The starting design was an antibody Fv set against a carrier domain-containing protein from Thalassobaculum, lying across a loop and the helices beside it.

Target: MSAERFETVCAVVAETLDVDRAEIDADTCSATLPLWDSLAHLMIINAVEKRFDIVLPRRDAYTVRNVGELAGLVDRQLATGA

Starting design: VH: EVQLVESGGGLVQPGGSLRLSCAASGFTFNDYPMSWVRQAPGKGLEWVSLIGENGAITYYADSVKGRFTISRDNSKNTLYLQMNSLRAEDTAVYYCARGTVGPPGLELDVWGQGTLVTVSS VL: DIQMTQSPSSLSASVGDRVTITCQASQDDDGFLNWYQQKPGKAPKLLIYDTTNLETGVPSRFSGSGSGTDFTFTISSLQPEDIATYYCQQLDVDTITFGQGTKVEIK

Co-folded model of the target and the binder:
């Protein structure tokens, strides 16, 4: 997974939540950032799909536990969708 | 005991406004997304609106967008639905419902008794 | 938007009968499907979440199955207290969508 792809995922999350990019790292999740609630999760998935022009497997997308896992899922989807 | 109690229903003229409240007790209200679901007399369930745990993010069915506003006051353990520009087709029992915690967290596991809204001239 | 179609819209069965209700989604989006029971004059109650999982306190005669666009709800041995309307519901990224309901009555 490229640093550029990871950075893009973090930027999308920060933009969607309207928070500083500095608040987002691989371990960021609903427990560490209260703005990341159940509906924010759905909005983040939608925003990531639009940014990368992909469709994530919904069960996997809904169950990711942090930004790192989300980025991993994006990377796997881009690799298989080539 | 986990409870949701709706109030604020009543008779209103078309074009009018009404505000529904849902009082929550017996659980940590801030941990749960919340929803309004309605049921017209003799009809099935229709989802109306969702609100996230912190209240910042909301979503609406197309039939109510621009007319209804969901909100919550976590300090008062209360969910609200402001209904404006009411129409006859908005006549229904309105249920308050709690989503579950966890992925996806939006199955509705606790429901109130409902409050009747009648929109009639 | 996903549309959910239940079959049948109503049925009558005897106590002890196996009852089967189907729910068909208009498209497969790898979503989550839930089942609710609504007894006459009462609020709905969640019975089954994510296709197969029984909510706490739900009797084992209730079960769910299915995948893709086709889902099934089964009451293995119908009891008098199971008179209700049953709804399937799917979470879509855009909406929560209920089926139109299936009314179950005792003969």
């Amino acid at each position: 997974m490229s640093a550029e792809r990871f950075e893009t995922v973090c930027a999308v999350v920060a933009e969607t939540l309207d928070v500083d990019r500095a608040e987002i790292d691989a371990d960021t999740c609903s427990a560490t950032l209260p703005l990341w609630d159940s509906l924010a999760h759905l909005m983040i998935i939608n925003a990531v799909e639009k940014r990368f022009d992909i469709v994530l497997p919904r069960r996997d997308a809904y169950t990711v536990r942090n930004v790192g896992e989300l980025a991993g899922l994006v990377d796997r989807q881009l690799a298989t969708g080539a | 005991e986990v409870q949701l109690v709706e109030s604020g229903g009543g008779l209103v003229q078309p074009g009018g406004s009404l505000r529904l409240s849902c009082a929550a007790s017996g659980f940590t209200f801030n941990d749960y997304p919340m929803s309004w679901v309605r049921q017209a007399p003799g009809k099935g369930l229709e989802w109306v609106s969702l609100i996230g745990e912190n209240g910042a993010i909301t979503y609406y069915a197309d039939s109510v967008k621009g007319r209804f506003t969901i909100s919550r006051d976590n300090s008062k353990n209360t969910l609200y639905l402001q209904m404006n520009s009411l129409r006859a087709e908005d006549t229904a029992v309105y249920y308050c419902a709690r989503g579950t915690v966890g992925p996806p967290g939006l199955e509705l596991d606790v429901w109130g008794q409902g409050t009747l809204v009648t929109v009639s001239s | 938007d996903i549309q959910m179609t239940q079959s049948p819209s109503s049925l009558s069965a005897s106590v002890g009968d196996r009852v089967t209700i189907t729910c068909q989604a208009s498209q497969d989006d790898d979503g989550f499907l839930n089942w609710y029971q609504q007894k006459p004059g009462k609020a709905p109650k969640l019975l089954i979440y994510d296709t197969t999982n029984l909510e706490t306190g739900v009797p084992s005669r209730f079960s769910g199955s299915g995948s893709g666009t086709d889902f099934t709800f089964t009451i293995s041995s119908l009891q008098p207290e199971d008179i209700a309307t049953y709804y399937c519901q799917q979470l879509d990224v855009d909406t929560i969508t209920f089926g139109q309901g299936t009314k179950v009555e005792i003969k």

Binder residues are marked HC (heavy chain) or LC (light chain), and unmarked residues belong to the target. Numbering runs sequentially along each chain rather than following an antibody scheme. All structures and binding outcomes here were predicted by computer, not measured.

In CDR-H2, HC E53 hydrogen-bonded to S38 despite sitting near the like charge of D37, and HC N54 bonded to the loop at P34 and D37. HC L50, HC I57 and HC L106 gathered around the hydrophobic L39, while HC P103 and HC P104 rested on T63 and Y62. LC D30 and LC D50 formed salt bridges with R59, and LC F32 lay against R59 and Y62. This design was the first incumbent, the best so far, on which each round built.

## Round 1

HC G52M/LC F32L scored far below the incumbent. No reliable pose emerged, so the new contacts are unknown. HC G52 had lain just beside D37 and L39, where methionine may not fit, and leucine removed the ring that had covered R59 and Y62. Either could have been responsible.

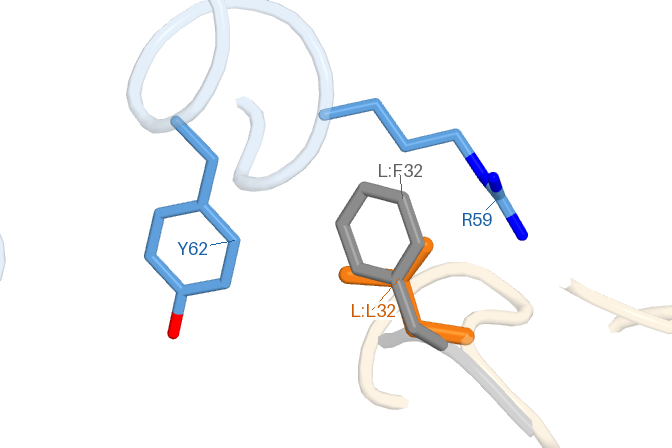
LC F32L near target R59 and Y62, with the variant laid onto the earlier pose, the old side chain in gray, the new in orange and target residues in blue. Dashes in these pictures mark polar contacts in a single prediction; the text goes by what most predictions agree on, which may be fewer bonds.

## Round 2

LC D30Q/D50K/V93I left predicted binding about level, and the incumbent stayed. Both salt bridges to R59 disappeared: LC Q30 rested on P57 and LC K50 found no lasting partner. Meanwhile LC I93 packed against L42, I45 and N46, and CDR-H3 gained contacts, perhaps offsetting the lost charge pairs.

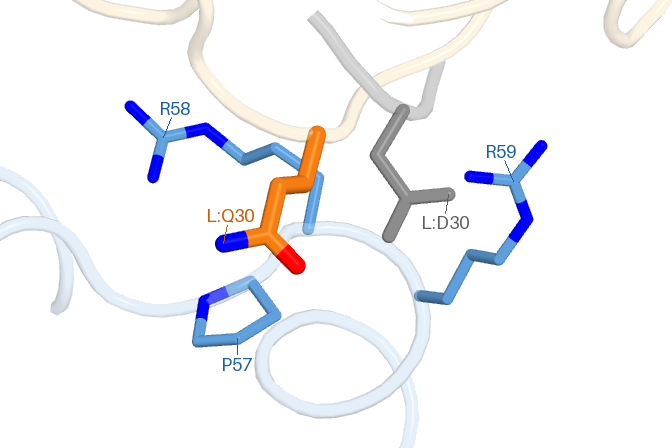
LC D30Q beside target P57, R58 and R59.

## Round 3

With HC I57L/LC D30G, the modelled interaction got stronger, and the variant became the incumbent. Leucine covered the same L39, A40 and M43 as isoleucine. Glycine gave up the aspartate's bonds to R58 and R59, but LC F32 and LC D92 now engaged R58, and LC V93 reached L42. Removing the side chain may have let these neighbors settle closer, though neither replacement was tested alone.

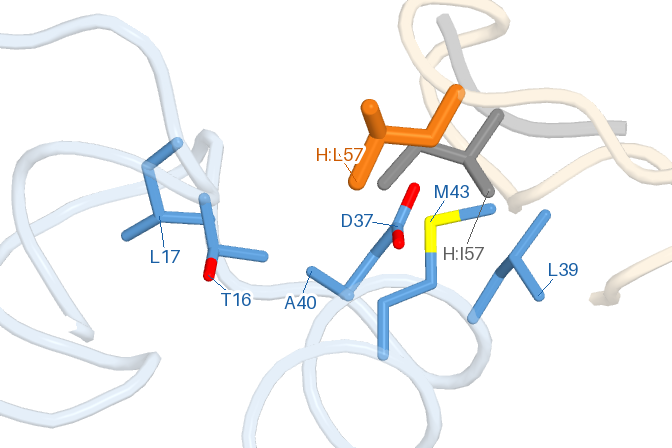
HC I57L with target L39, A40 and M43.

## Round 4

HC P103F/P104G was predicted to improve binding and was carried forward. Where proline had rested on T63, HC F103 lay against Y62 and made a backbone hydrogen bond to R58. HC G104, like the proline before it, made only glancing contact. The pose shifted, bringing HC V101 onto S38, L39 and L42 at the cost of some CDR-H2 contacts. Losing both rigid prolines plausibly freed the loop to fit this surface.

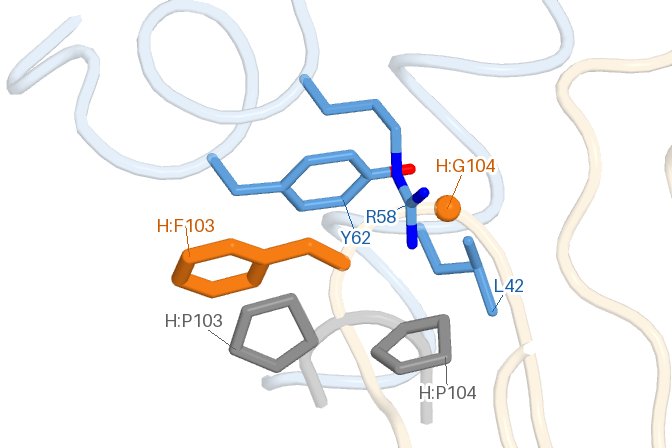
HC P103F/P104G near target L42, R58 and Y62, with the old binder laid onto the new pose.

## Round 5

HC P33V/E53N/LC V93S ranked worse than the incumbent. HC V33 still touched L39. Asparagine removed the repulsion with D37 but lost the bond to the S38 backbone, and LC S93 lost valine's backbone bond to N46. HC V101 also came off L39. Relieving the charge clash apparently did not outweigh these losses.

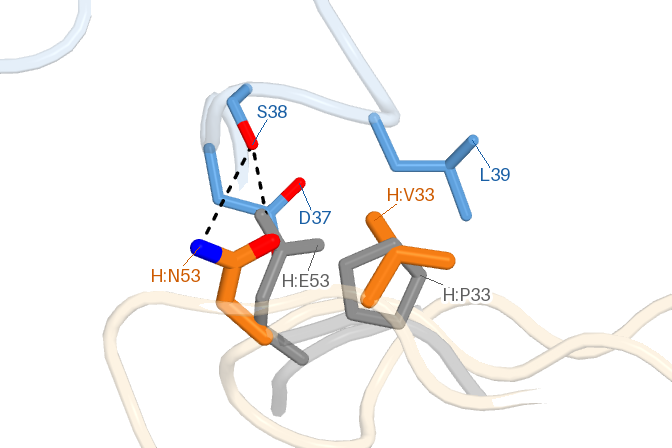
HC P33V/E53N beside target D37, S38 and L39.

## Round 6

The pair HC L50P/LC G30F was computed to be unfavorable. Proline still met L39, and phenylalanine added packing on N46 and R58. CDR-H2 regained some contacts, but HC V101 left L39, and the links from LC D50 to R58 and LC V93 to N46 broke. The ring may have displaced its neighbors, or proline may have strained its strand.

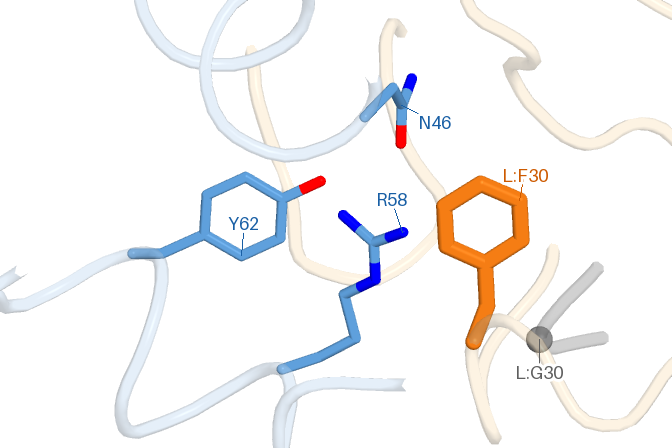
LC G30F with target N46, R58 and Y62.

## Round 7

HC V101N/LC G30Y weakened the modelled interaction. Valine had covered S38, L39 and L42, whereas the polar asparagine only brushed S38. Tyrosine reached V55 and P57 in a shifted pose, and HC Y59 lost M43. Uncovering the target's leucines was a likely cost.

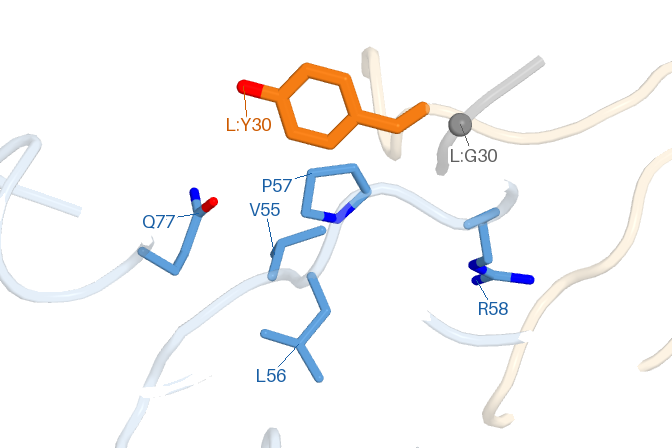
LC G30Y near target V55, P57 and R58, with the old binder laid onto the new pose.

## Round 8

HC E53D/A56V scored below the incumbent. The shorter aspartate added hydrogen bonds, including one to the L39 backbone, while remaining near D37, and valine packed on L35, which alanine had only grazed. However, HC V101 lost L39 and LC L91 lost M43. A closer hold on the loop may have come at the expense of hydrophobic packing on the helix.

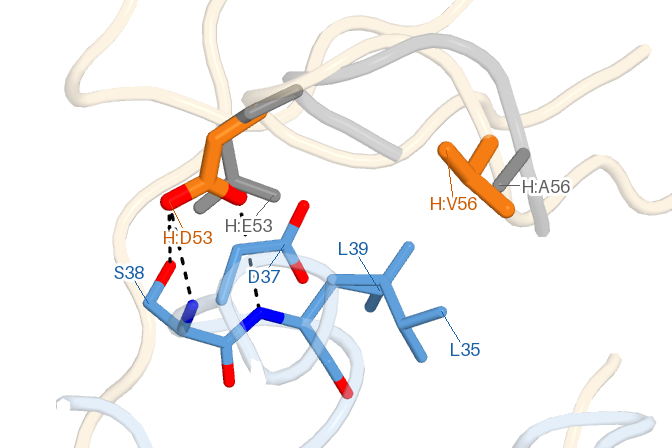
HC E53D/A56V with target L35, D37, S38 and L39.

## Round 9

HC G52I/L57K ranked far worse, and no dependable pose was found. Lysine put a charge where leucine had lain against A40. As in round 1, a bulky replacement for HC G52 coincided with loss of the pose, suggesting little room beside D37 and L39, though each time a second replacement was present.

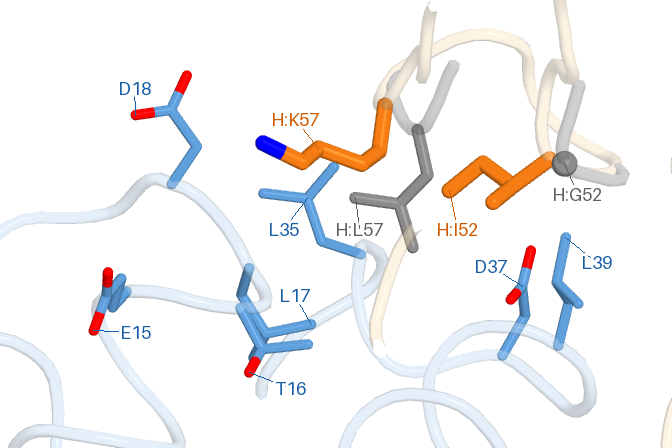
HC G52I/L57K near target L17, D37 and L39.

## Round 10

HC V101W/G104V was predicted to impair binding severely. Tryptophan hydrogen-bonded to S38 but abandoned L39 and L42, and HC V104 hardly reached R58. HC F103, between them, lost its hold on R58 and Y62. The added bulk probably kept CDR-H3 from seating.

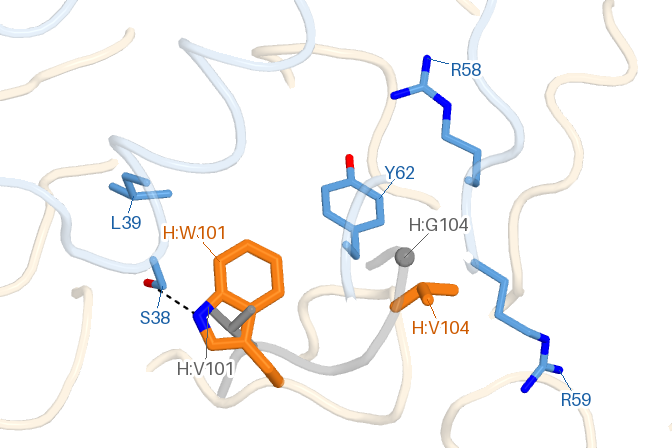
HC V101W/G104V near target S38, L39, R58 and Y62, with the old binder laid onto the new pose.

## Round 11

Under HC E53R/LC G30D, the modelled interaction became much weaker. Both formed salt bridges, arginine with D37 and aspartate with R58. Yet arginine gave up the hydrogen bonds to S38, aspartate approached the negative E49, and HC F103 lost its backbone bond to R58. The S38 bonds may be worth more than matching the charge of D37.

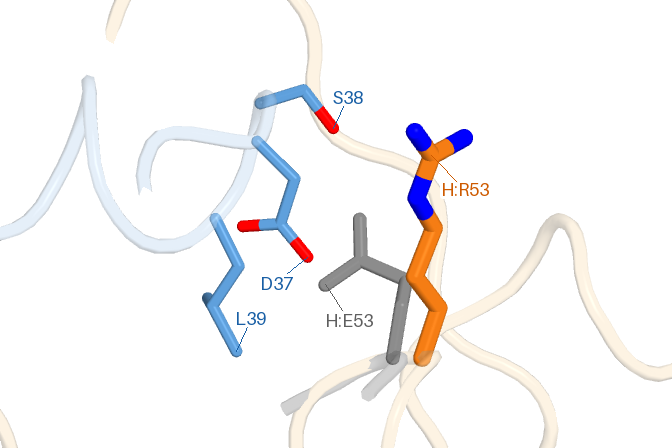
HC E53R beside target D37, S38 and L39.

## Round 12

HC T58A/V101I/LC T52D ranked better and took over as incumbent. Isoleucine kept valine's contacts with S38, L39 and L42 while offering more nonpolar surface. HC A58 skimmed L39 and M43, which threonine had not, and LC position 52 remained without a steady contact. CDR-H2 recovered bonds to P34 and D37, while the R58 bonds from HC F103 and LC D50 lapsed. Fuller packing is a plausible cause, but the credit cannot be divided.

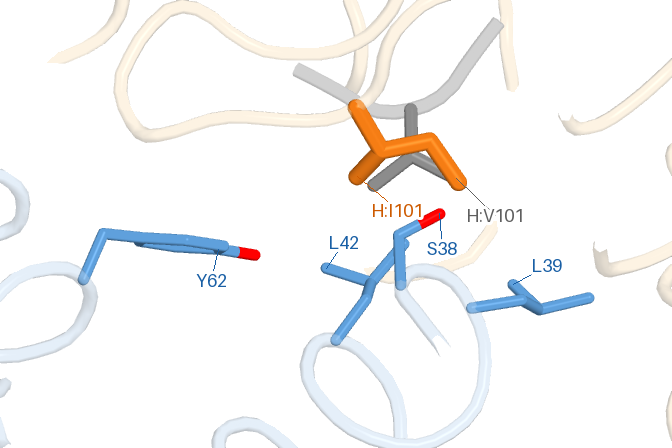
HC V101I with target S38, L39, L42 and Y62.

## Round 13

HC N54H/F103T fell far below the new incumbent in predicted binding. Histidine kept backbone bonds at P34 and D37 but lost asparagine's bonds to L35 and the D37 side chain. Threonine scarcely reached the R58, R59 and Y62 surface that phenylalanine had covered. Both ends of the interface thus appeared to loosen.

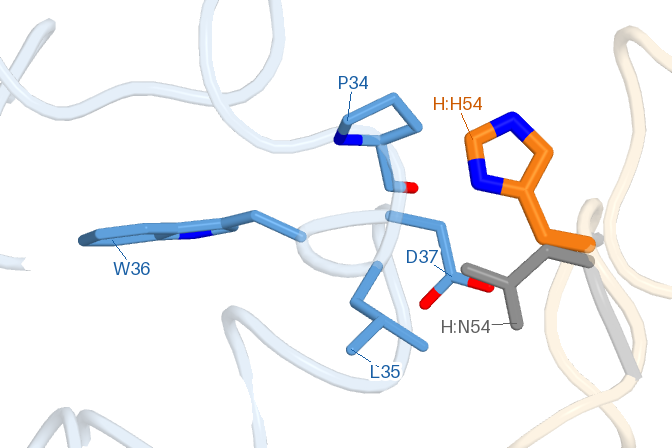
HC N54H against target P34, L35, W36 and D37.

## Round 14

HC L50M/F103N/LC D94S was computed to be strongly unfavorable. Methionine preserved contact with L39, and LC S94 lost only a faint touch on N46. HC N103 bonded to R58 through the backbone but no longer packed on R58, R59 or Y62. The missing ring, well suited to lying against arginine and tyrosine, was the likeliest cause.

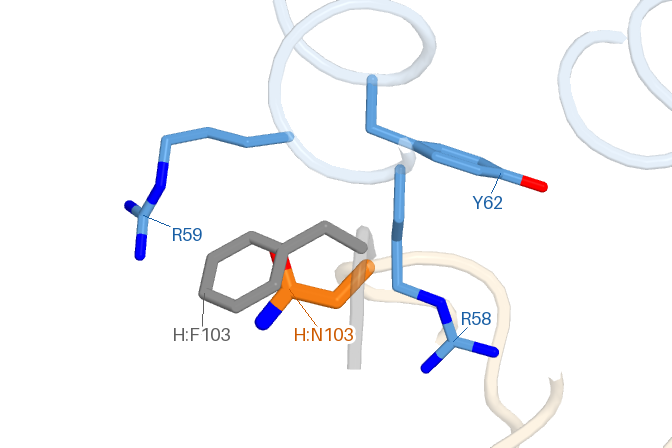
HC F103N with target R58, R59 and Y62.

## Round 15

Predicted binding got weaker with HC A58R/F103W. Tryptophan covered the same residues as phenylalanine, and the setback was smaller than in the rounds that removed the ring. The new arginine found no stable partner, HC L57 left M43, and LC D29 lost its salt bridge to R58. Either larger side chain could have disturbed the fit.

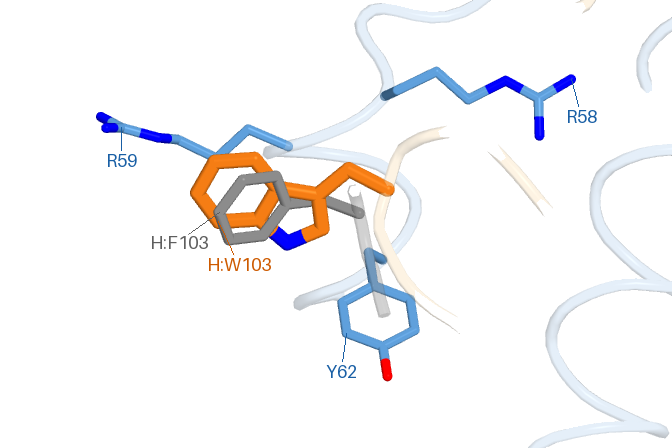
HC F103W with target R58, R59 and Y62.

## Round 16

HC L50F/LC G31W ranked much worse. Phenylalanine reached M43 as well as L39, and tryptophan packed on L42 and R58, where glycine had only skirted R58. But HC L57 lost M43, LC D29 its bridge to R58, and LC V93 its packing on N46. The rings seem to have crowded out established contacts.

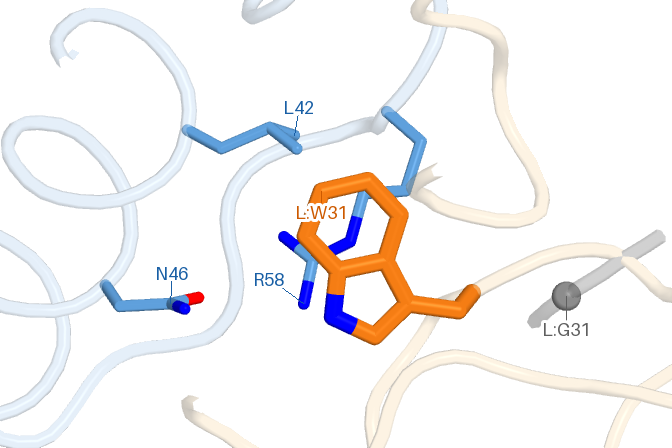
LC G31W beside target L42, N46 and R58.

## The resulting design

The best design was the incumbent from round 12, carrying HC I57L/T58A/V101I/P103F/P104G and LC D30G/T52D. It ranked far better than the start in predicted binding, and its interface was modelled with confidence.

Final design: VH: EVQLVESGGGLVQPGGSLRLSCAASGFTFNDYPMSWVRQAPGKGLEWVSLIGENGALAYYADSVKGRFTISRDNSKNTLYLQMNSLRAEDTAVYYCARGTIGFGGLELDVWGQGTLVTVSS VL: DIQMTQSPSSLSASVGDRVTITCQASQDDGGFLNWYQQKPGKAPKLLIYDTDNLETGVPSRFSGSGSGTDFTFTISSLQPEDIATYYCQQLDVDTITFGQGTKVEIK

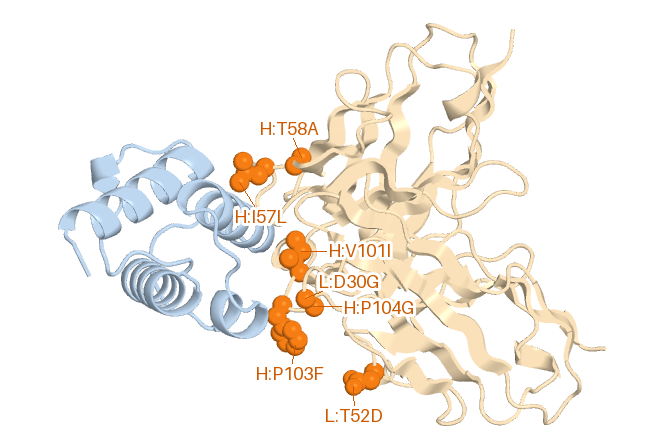
The whole final complex, with the target in pale blue, the binder in pale orange and side chains that differ from the start as orange spheres.

## What the target wants

The predictions favored nonpolar cover for the helical face bearing L39, A40, L42 and M43. This came from medium-sized aliphatic residues at HC L50, HC L57, HC I101 and LC L91, together with HC Y59, which also hydrogen-bonded to N46, as did the backbone of LC V93. On one side, the stretch from P34 to S38 was best served by the hydrogen bonds of HC E53 and HC N54, even with D37 close to the glutamate. On the other, R58, R59 and Y62 favored an aromatic ring at HC 103, with phenylalanine in the best design and LC D29 pairing with R58.

The predictions went against variants with bulk at HC G52, HC G104 or LC G31, rings at LC G30, asparagine or tryptophan at HC 101, or small polar residues at HC 103. Extra salt bridges and hydrogen bonds did not compensate when established contacts were lost. Because every replacement was tested alongside others, these preferences are inferences, best supported where they recurred across rounds.